# Tuning a minibinder against a putative 3-methyladenine DNA glycosylase

The starting design is a 68-residue minibinder, with two helices and three strands, that sits against a putative 3-methyladenine DNA glycosylase from Deinococcales. All structures and outcomes here are computed predictions, untested by experiment.

Target sequence: MTSAPPLPAAFFDRDPVLVARELLGAALVHTLPGGEVLSGRVVETEAYDCPRDPACTAGRFHAARSAEMATAPGRWLFWATHGHPLLQVSCRAPGVAASVLIRALEPLSGKDQMLTHRPVVRERDLTNGPAKLVYALGLRPGEVARTPVDGPALHLLAAGGPLPDAEVTVTARVGVRAGRALPWRFLVTGNPWVSPGVPSMDLAGPGDGGPKVNVR

Starting design: MSEKLLQLFKGIVEELKKSPAFKDADVDIWVRKKDNKIIFKVKTEKGEEDYYTADDILEMYEEFKKKQ

Folding the sequences together gives this model.
Amino acid sequence: MTSAPPLPAAFFDRDPVLVARELLGAALVHTLPGGEVLSGRVVETEAYDCPRDPACTAGRFHAARSAEMATAPGRWLFWATHGHPLLQVSCRAPGVAASVLIRALEPLSGKDQMLTHRPVVRERDLTNGPAKLVYALGLRPGEVARTPVDGPALHLLAAGGPLPDAEVTVTARVGVRAGRALPWRFLVTGNPWVSPGVPSMDLAGPGDGGPKVNVR
Amino acid sequence: MSEKLLQLFKGIVEELKKSPAFKDADVDIWVRKKDNKIIFKVKTEKGEEDYYTADDILEMYEEFKKKQ
């Protein structure tokens, strides 16, 4: 069985909403320095399109994030959220801040190695979240950020065409403070590897009540 | 939440701490006011934080017991 060629930079020189939708089913492939291949199928994505997205313009991190996103299309990006790196790919022409976040993977190869990177009790917790997949794949932001999406060490293999609409669920995004109703989160319907994240528009708001009990 | 239920989940967390995933983890348990669900925040030694419901923790416990 032969693999498809890597998705080229030109694939990403488009509307990130379309890219996010069409990345579902693609294989994300990382080759470790020792040669072992870790891979997973993309099952959840989010789009960010700063010209029309209040989430990109909110807060003091706006200028730095927009500058990183406004690079040539098809470049790997990392954005830290609460100290955890999240993997994105740049979209649209240079000078336009746009990207797609890869939020969850269904593992395809290298699960034993991924478990050494981050142990889990339930198999699906290995890569069912945007920070989880970065750690599981052993991605190092300093080595990956701003490199081309079709590089030998980290790339995406095409799914052979967009999934049918019946297989795709569209929701609002998770973890955003603005643009909370924008329907820019895409996931493979019913796939067990989709993250447990709840769209920000569906949350009760900040703060949780009741006393916490700690178990160390 | 009732004290019996809290002691049950504390015991389950202690059992899960025998696994590499939960070893040395810092676990906070509380009841979320919005929907009265029991929430577990699990922070690993490496600083990864994950949030689970009681259903998640029970599923993990069942998976862990199968491997004993």
């Amino acid at each position: 069985m032969t693999s498809a060629p890597p998705l080229p930079a030109a694939f990403f020189d488009r509307d990130p909403v379309l890219v996010a939708r069409e990345l579902l089913g693609a294989a994300l492939v990382h080759t470790l320095p020792g040669g072992e291949v870790l891979s997973g199928r993309v099952v959840e994505t989010e789009a960010y399109d700063c010209p029309r997205d209040p989430a990109c313009t909110a807060g003091r991190f706006h200028a730095a994030r927009s500058a990183e996103m406004a690079t040539a299309p098809g470049r790997w990006l990392f954005w830290a959220t609460h100290g955890h790196p999240l993997l994105q790919v740049s979209c649209r022409a240079p000078g336009v801040a746009a990207s797609v976040l890869i939020r969850a993977l269904e593992p395809l190869s290298g699960k034993d190695q991924m478990l050494t990177h981050r142990p889990v009790v339930r198999e699906r917790d290995l890569t069912n979240g945007p920070a989880k997949l970065v750690y599981a794949l052993g991605l190092r932001p300093g080595e990956v950020a701003r490199t081309p999406v079709d590089g030998p060490a980290l790339h995406l293999l095409a799914a052979g065409g967009p999934l049918p609409d019946a297989e795709v669920t569209v929701t609002a995004r998770v973890g955003v403070r603005a643009g909370r109703a924008l329907p820019w989160r895409f996931l493979v319907t019913g796939n067990p590897w989709v993250s447990p994240g709840v769209p920000s528009m569906d949350l009760a708001g900040p703060g949780d009540g009741g006393p916490k009990v700690n178990v160390r | 939440m009732s004290e019996k239920l809290l002691q049950l989940f504390k015991g389950i967390v202690e059992e899960l701490k025998k696994s590499p995933a939960f070893k040395d983890a810092d676990v906070d348990i509380w009841v979320r006011k919005k929907d009265n669900k029991i929430i577990f925040k699990v922070k690993t030694e490496k600083g990864e934080e994950d949030y689970y419901t009681a259903d998640d923790i029970l599923e993990m416990y069942e998976e862990f017991k199968k491997k004993q």

The binder's first strand pairs with the target's C-terminal tail, through backbone hydrogen bonds from binder V27 and I29 to target V215 and V213. Its first helix covers the same two valines, and the loop after that helix rests on target P119, V120 and V121. Acidic residues on the second helix face target R122 and R124, while the third strand reaches target H84, R118, K132 and Y135.

## The first helix, its loop and the arginine patch

The first design carries A21→G. Binder A21 lies in the loop after the first helix, against target P119 and V120. The result is a large predicted loss relative to the start, which stays the running best. The binder can no longer be placed with confidence. Glycine probably costs both a small nonpolar contact and some stiffness in the loop.

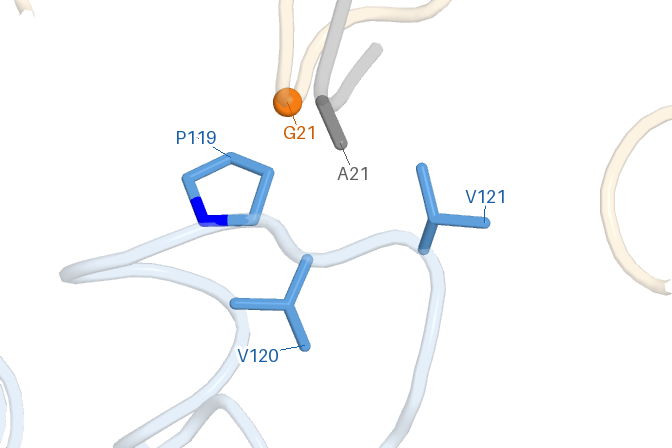
Binder A21→G beside target P119, V120 and V121, with the old side chain in gray, the new residue in orange and the target's residues in blue. Each close-up shows one of several predicted models, with close polar atoms joined by dashes; only those that persist from model to model count as bonds in the text.

Next comes K17→L/K67→Q. K17, on the binder's first helix, lies against target V215 and R216 and hydrogen bonds to their backbone, while K67, on the second helix, only grazes target V121. The pair is predicted to weaken binding. L17 keeps the packing but cannot make the hydrogen bonds, and Q67 remains marginal. The missing bonds may explain the loss, though neither change is tested alone.

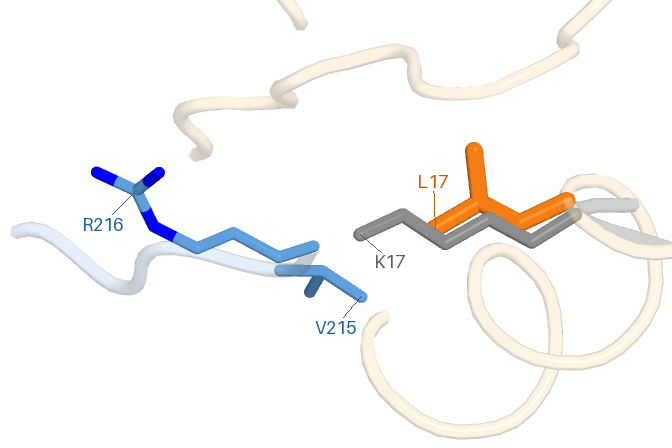
Binder K17→L with target V215 and R216, the old binder overlaid on the new pose.

D56→Q alters a second-helix aspartate that rests on target R122 and forms a salt bridge with it. This design is predicted to bind far worse, and no reliable binding mode emerges. Glutamine is polar but neutral and longer, which suggests that the site depends on aspartate's charge, its reach or both.

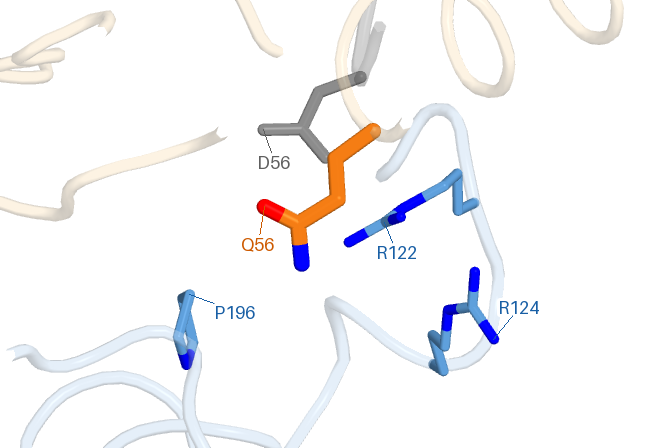
Binder D56→Q with target R122, R124 and P196.

In P20→I, the binder loses the loop proline that leans on target P119. A predicted loss follows. Isoleucine still meets P119, but binder L16 and M60 both come away from target V121. Proline's rigid ring may help set how the neighboring helices sit.

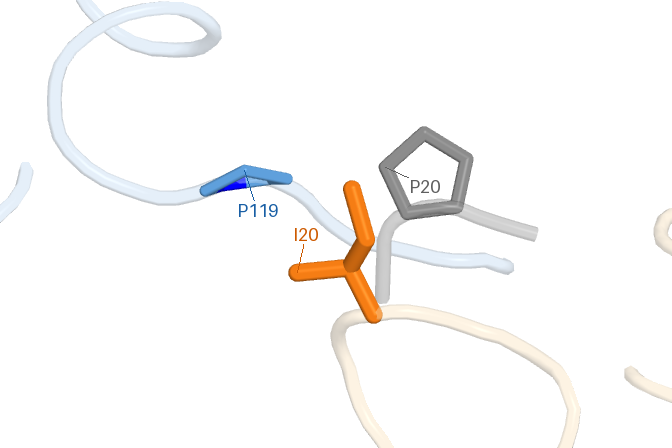
Binder P20→I next to target P119.

K17→Y/E59→S replaces the lysine bonded to the target's tail, along with a second-helix glutamate that forms salt bridges with target R122 and R124. Predicted binding is about the same, and the start remains the running best. Y17 lies only on target R216, S59 hardly reaches the arginines, and binder I29 gains contact with target V215. The contacts do not readily explain why giving up so many polar interactions costs so little.

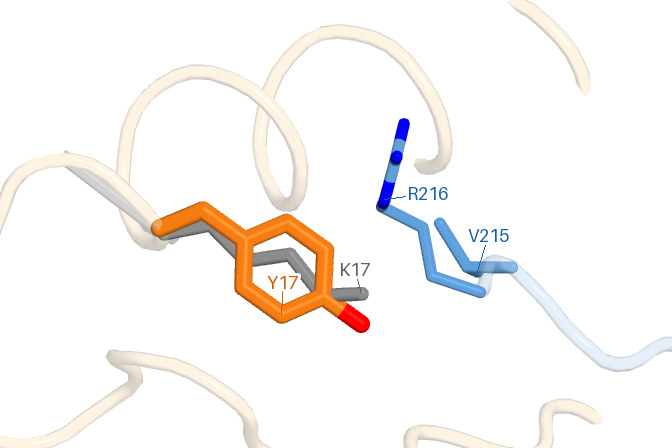
Binder K17→Y with target V215 and R216.

K17→W/E63→A again replaces the tail-bonded lysine, and trims a second-helix glutamate that just brushes target V121 and R122. Binding is predicted to weaken. Tryptophan covers target V215 and R216 without hydrogen bonding to them, and A63 stays loosely near V121. Since the tyrosine design tolerates losing the same bonds, tryptophan's bulk or the alanine may share the responsibility.

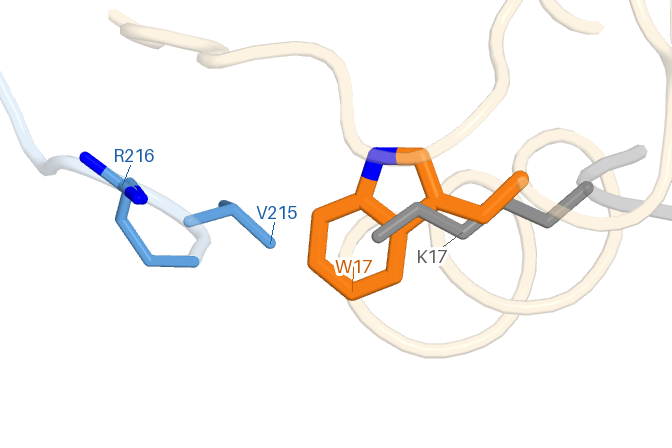
Binder K17→W with target V215 and R216.

## The tail-pairing strand and the second helix

L16→V/D26→L touches two sites. Binder L16, in the first helix, contacts target V121; binder D26, in the first strand, hydrogen bonds to target N214 and pairs with the charge of R216. The outcome is a predicted loss, and the binder's position becomes uncertain. Leucine can supply neither of aspartate's polar interactions, a plausible cause, but the shorter valine may also contribute.

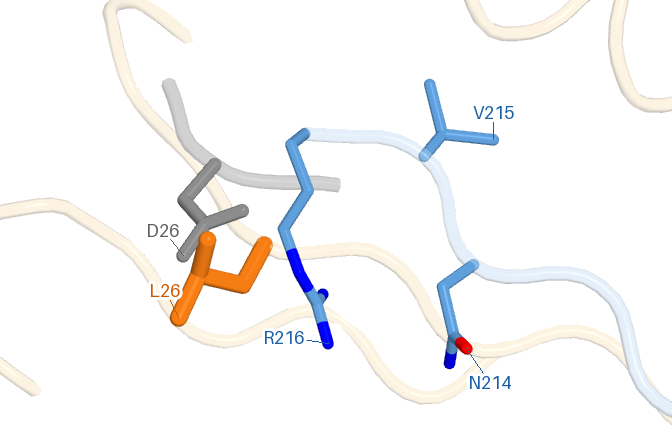
Binder D26→L with target N214, V215 and R216.

K33→W changes a binder loop residue that skims target D208, G209 and G210. Predicted binding is essentially unchanged, and the change is not kept. Tryptophan only brushes target P206 and G207, while binder K17 loses its bond to the backbone of target R216. This glycine-rich stretch seems to offer no pocket for a large ring.

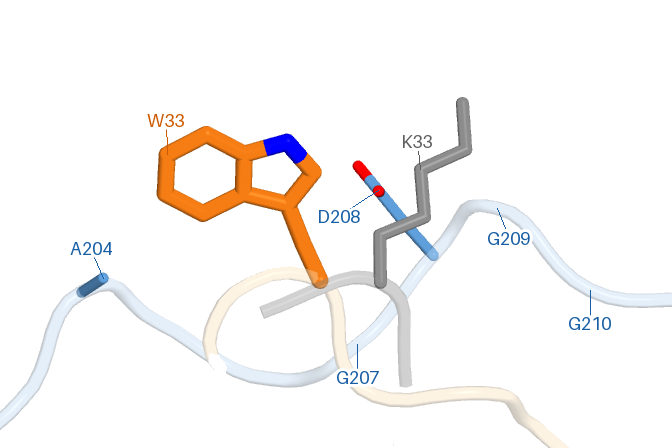
Binder K33→W with target A204, G207, D208, G209 and G210.

With E59→Y, an aromatic ring replaces the binder glutamate that bridges target R122 and R124. The predicted loss is large, with no trustworthy placement of the binder. Lost charge alone is an unlikely explanation, because serine is tolerated here alongside K17→Y. The ring may be too bulky to settle beside the arginines.

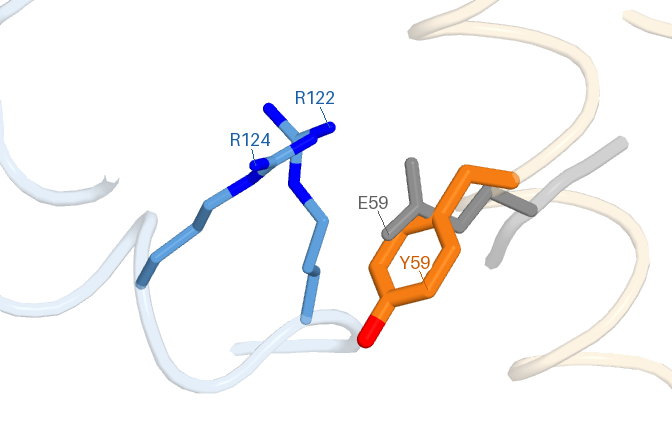
Binder E59→Y with target R122 and R124.

F64→Y adds a hydroxyl to a second-helix ring at the fringe of target V121. The prediction is level with the running best, which stays as it is. Tyrosine is just as peripheral, so its hydroxyl apparently finds nothing to engage.

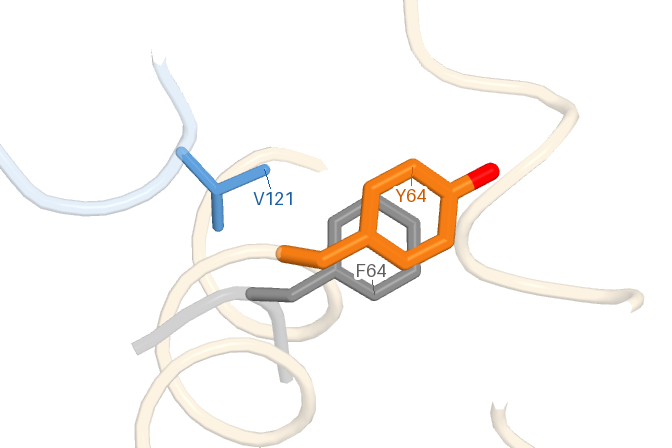
Binder F64→Y near target V121.

D56→E lengthens the binder acid paired with target R122 by one carbon. This is predicted to weaken binding, although glutamate retains both the packing and the salt bridge. The contacts show no cause, but the milder loss than with glutamine suggests that charge matters and that the shorter acid positions it better.

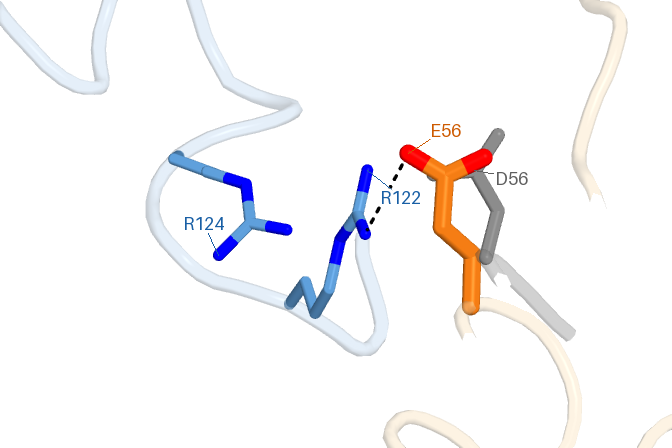
Binder D56→E with target R122 and R124.

## The binder's sheet and neighboring surfaces

V31→H/K46→F changes two residues with only glancing contacts: binder V31, in the first strand near target G209, and binder K46, in the loop before the third strand near target H117. The design is predicted to bind far better and becomes the running best, so both changes carry forward.

F46 nestles among target H84, A131, K132 and Y135, whereas H31 merely grazes target G210. The surrounding contacts shift too. The backbone of binder E45 bonds to target H84, and binder D50 and Y51 engage target P196, the latter backbone to backbone. In exchange, binder L16 leaves target V121, binder K17 loses its bond to target V215, and binder E48 loses its salt bridge to target R118. A phenyl ring should suit this patch of rings and aliphatic carbons better than a lysine would near positive charges, but neither change is isolated, so the credit belongs to the pair.

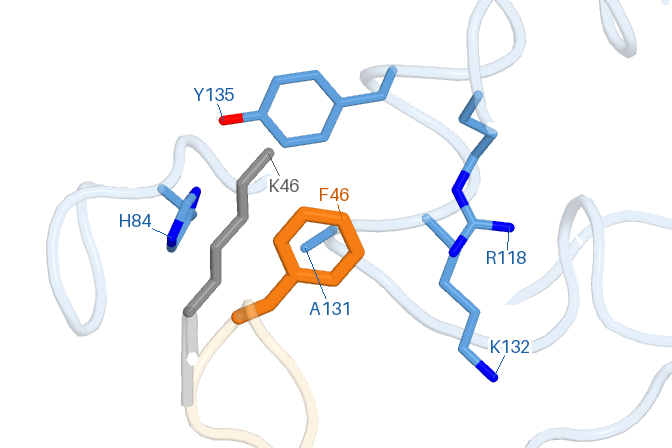
Binder K46→F with target H84, R118, A131, K132 and Y135, the old binder overlaid on the new pose.

On this background comes Q7→I/E45→N. Binder Q7, in the first helix, scarcely meets target V213, while binder E45 now has a salt bridge to target R118 as well as its backbone bond to H84. A large predicted loss results. I7 makes no lasting target contact, and N45 keeps the backbone bond without the salt bridge. Losing that charge pair is the likeliest reason, though an effect of I7 cannot be excluded.

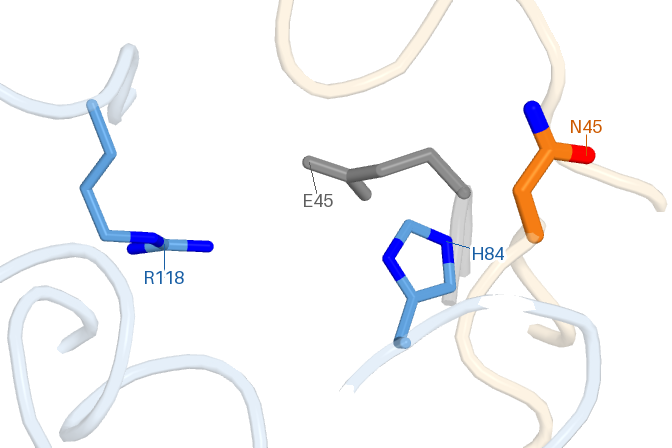
Binder E45→N with target H84 and R118.

Y51→M replaces a third-strand tyrosine that lies on target V198 and L203 and shares a backbone hydrogen bond with P196. The design is predicted to bind worse. Methionine retains only a faint contact with P196; binder F46 also slips off target H84, and binder E63 and K67 lose their hold on target V121. The broad ring probably helps fix the orientation of the whole binder.

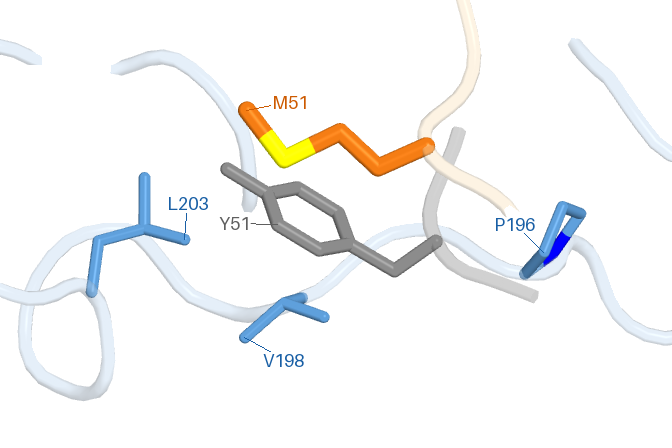
Binder Y51→M with target P196, V198 and L203.

K43→I changes a second-strand lysine that has no persistent contact with the target. It is predicted to strengthen binding and joins the running best. Isoleucine makes no steady contact either, but binder F46 now also rests on target R118. Beta-branched residues favor strands, so I43 may steady the adjoining loop, an indirect effect that the contacts cannot confirm.

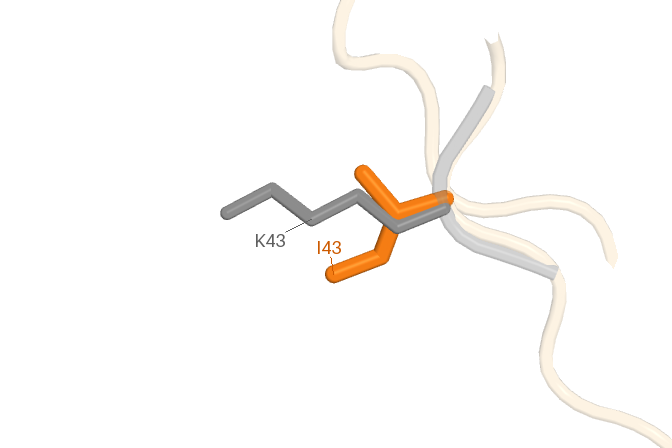
Binder K43→I, with no target residue close enough to draw.

D56→Q/M60→Q alters two second-helix residues that lie against target R122, with D56 now forming salt bridges to both R122 and R124. Binding is predicted to weaken sharply, and neither change is kept. Q56 disengages from the target while Q60 still touches R122. Binder A21 loses its packing on target V120, binder E59 its packing on R122, and binder Y52 its hydrogen bond to target D125. Given the earlier result for D56→Q alone, removing the aspartate is probably enough to account for this.

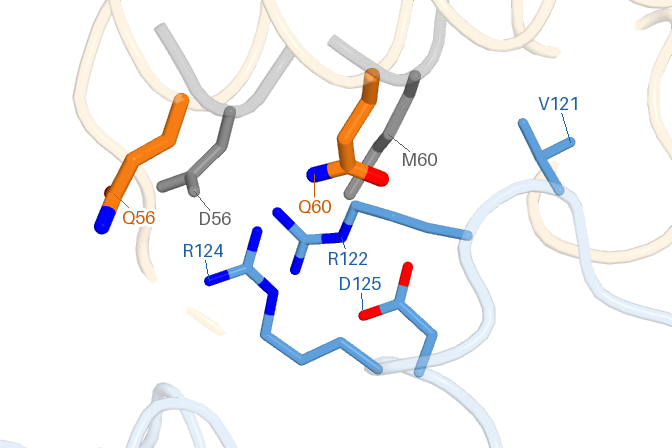
Binder D56→Q and M60→Q with target V121, R122, R124 and D125.

## The whole interface

The best design overall carries V31→H/K43→I/K46→F. Its interface is modelled with confidence, and it is predicted to bind far better than the start.

Final design: MSEKLLQLFKGIVEELKKSPAFKDADVDIWHRKKDNKIIFKVITEFGEEDYYTADDILEMYEEFKKKQ

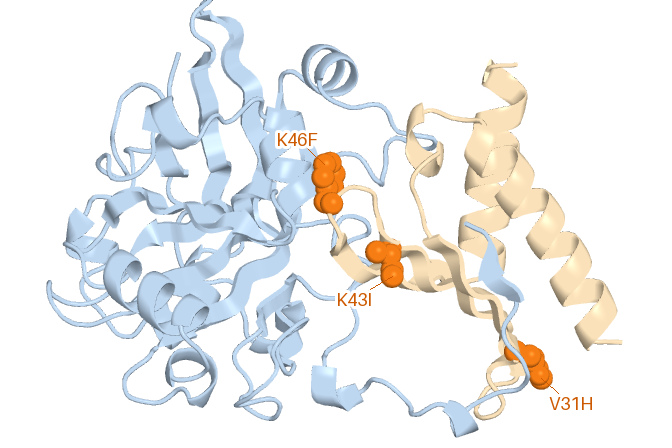
The final complex, with the target in pale blue, the binder in pale orange and the side chains that differ from the start as orange spheres.

The predictions favor a binder that pairs a strand with the target's tail and covers target V213 and V215 with a helix. In the final model, backbone bonds from binder H31 and K33 extend that pairing to target G210 and D208. Aromatic side chains suit two sites: binder F46, introduced together with H31, among target H84, R118, A131, K132 and Y135, and binder Y51 over target V198 and L203. Away from the contact surface, isoleucine is preferred to lysine at binder position 43.

The target's arginines appear best met by acids, most clearly a short aspartate at binder position 56 for R122 and R124. Paired changes also point to keeping binder E45 for target R118 and binder D26 for target R216, and no replacement tried for binder K17 brings a predicted gain. The predictions argue against neutralizing or lengthening binder D56, placing a bulky ring at position 59, or disturbing P20 and A21 where they meet target P119 and V120. Larger side chains at the binder's positions 33 and 64 show no predicted benefit.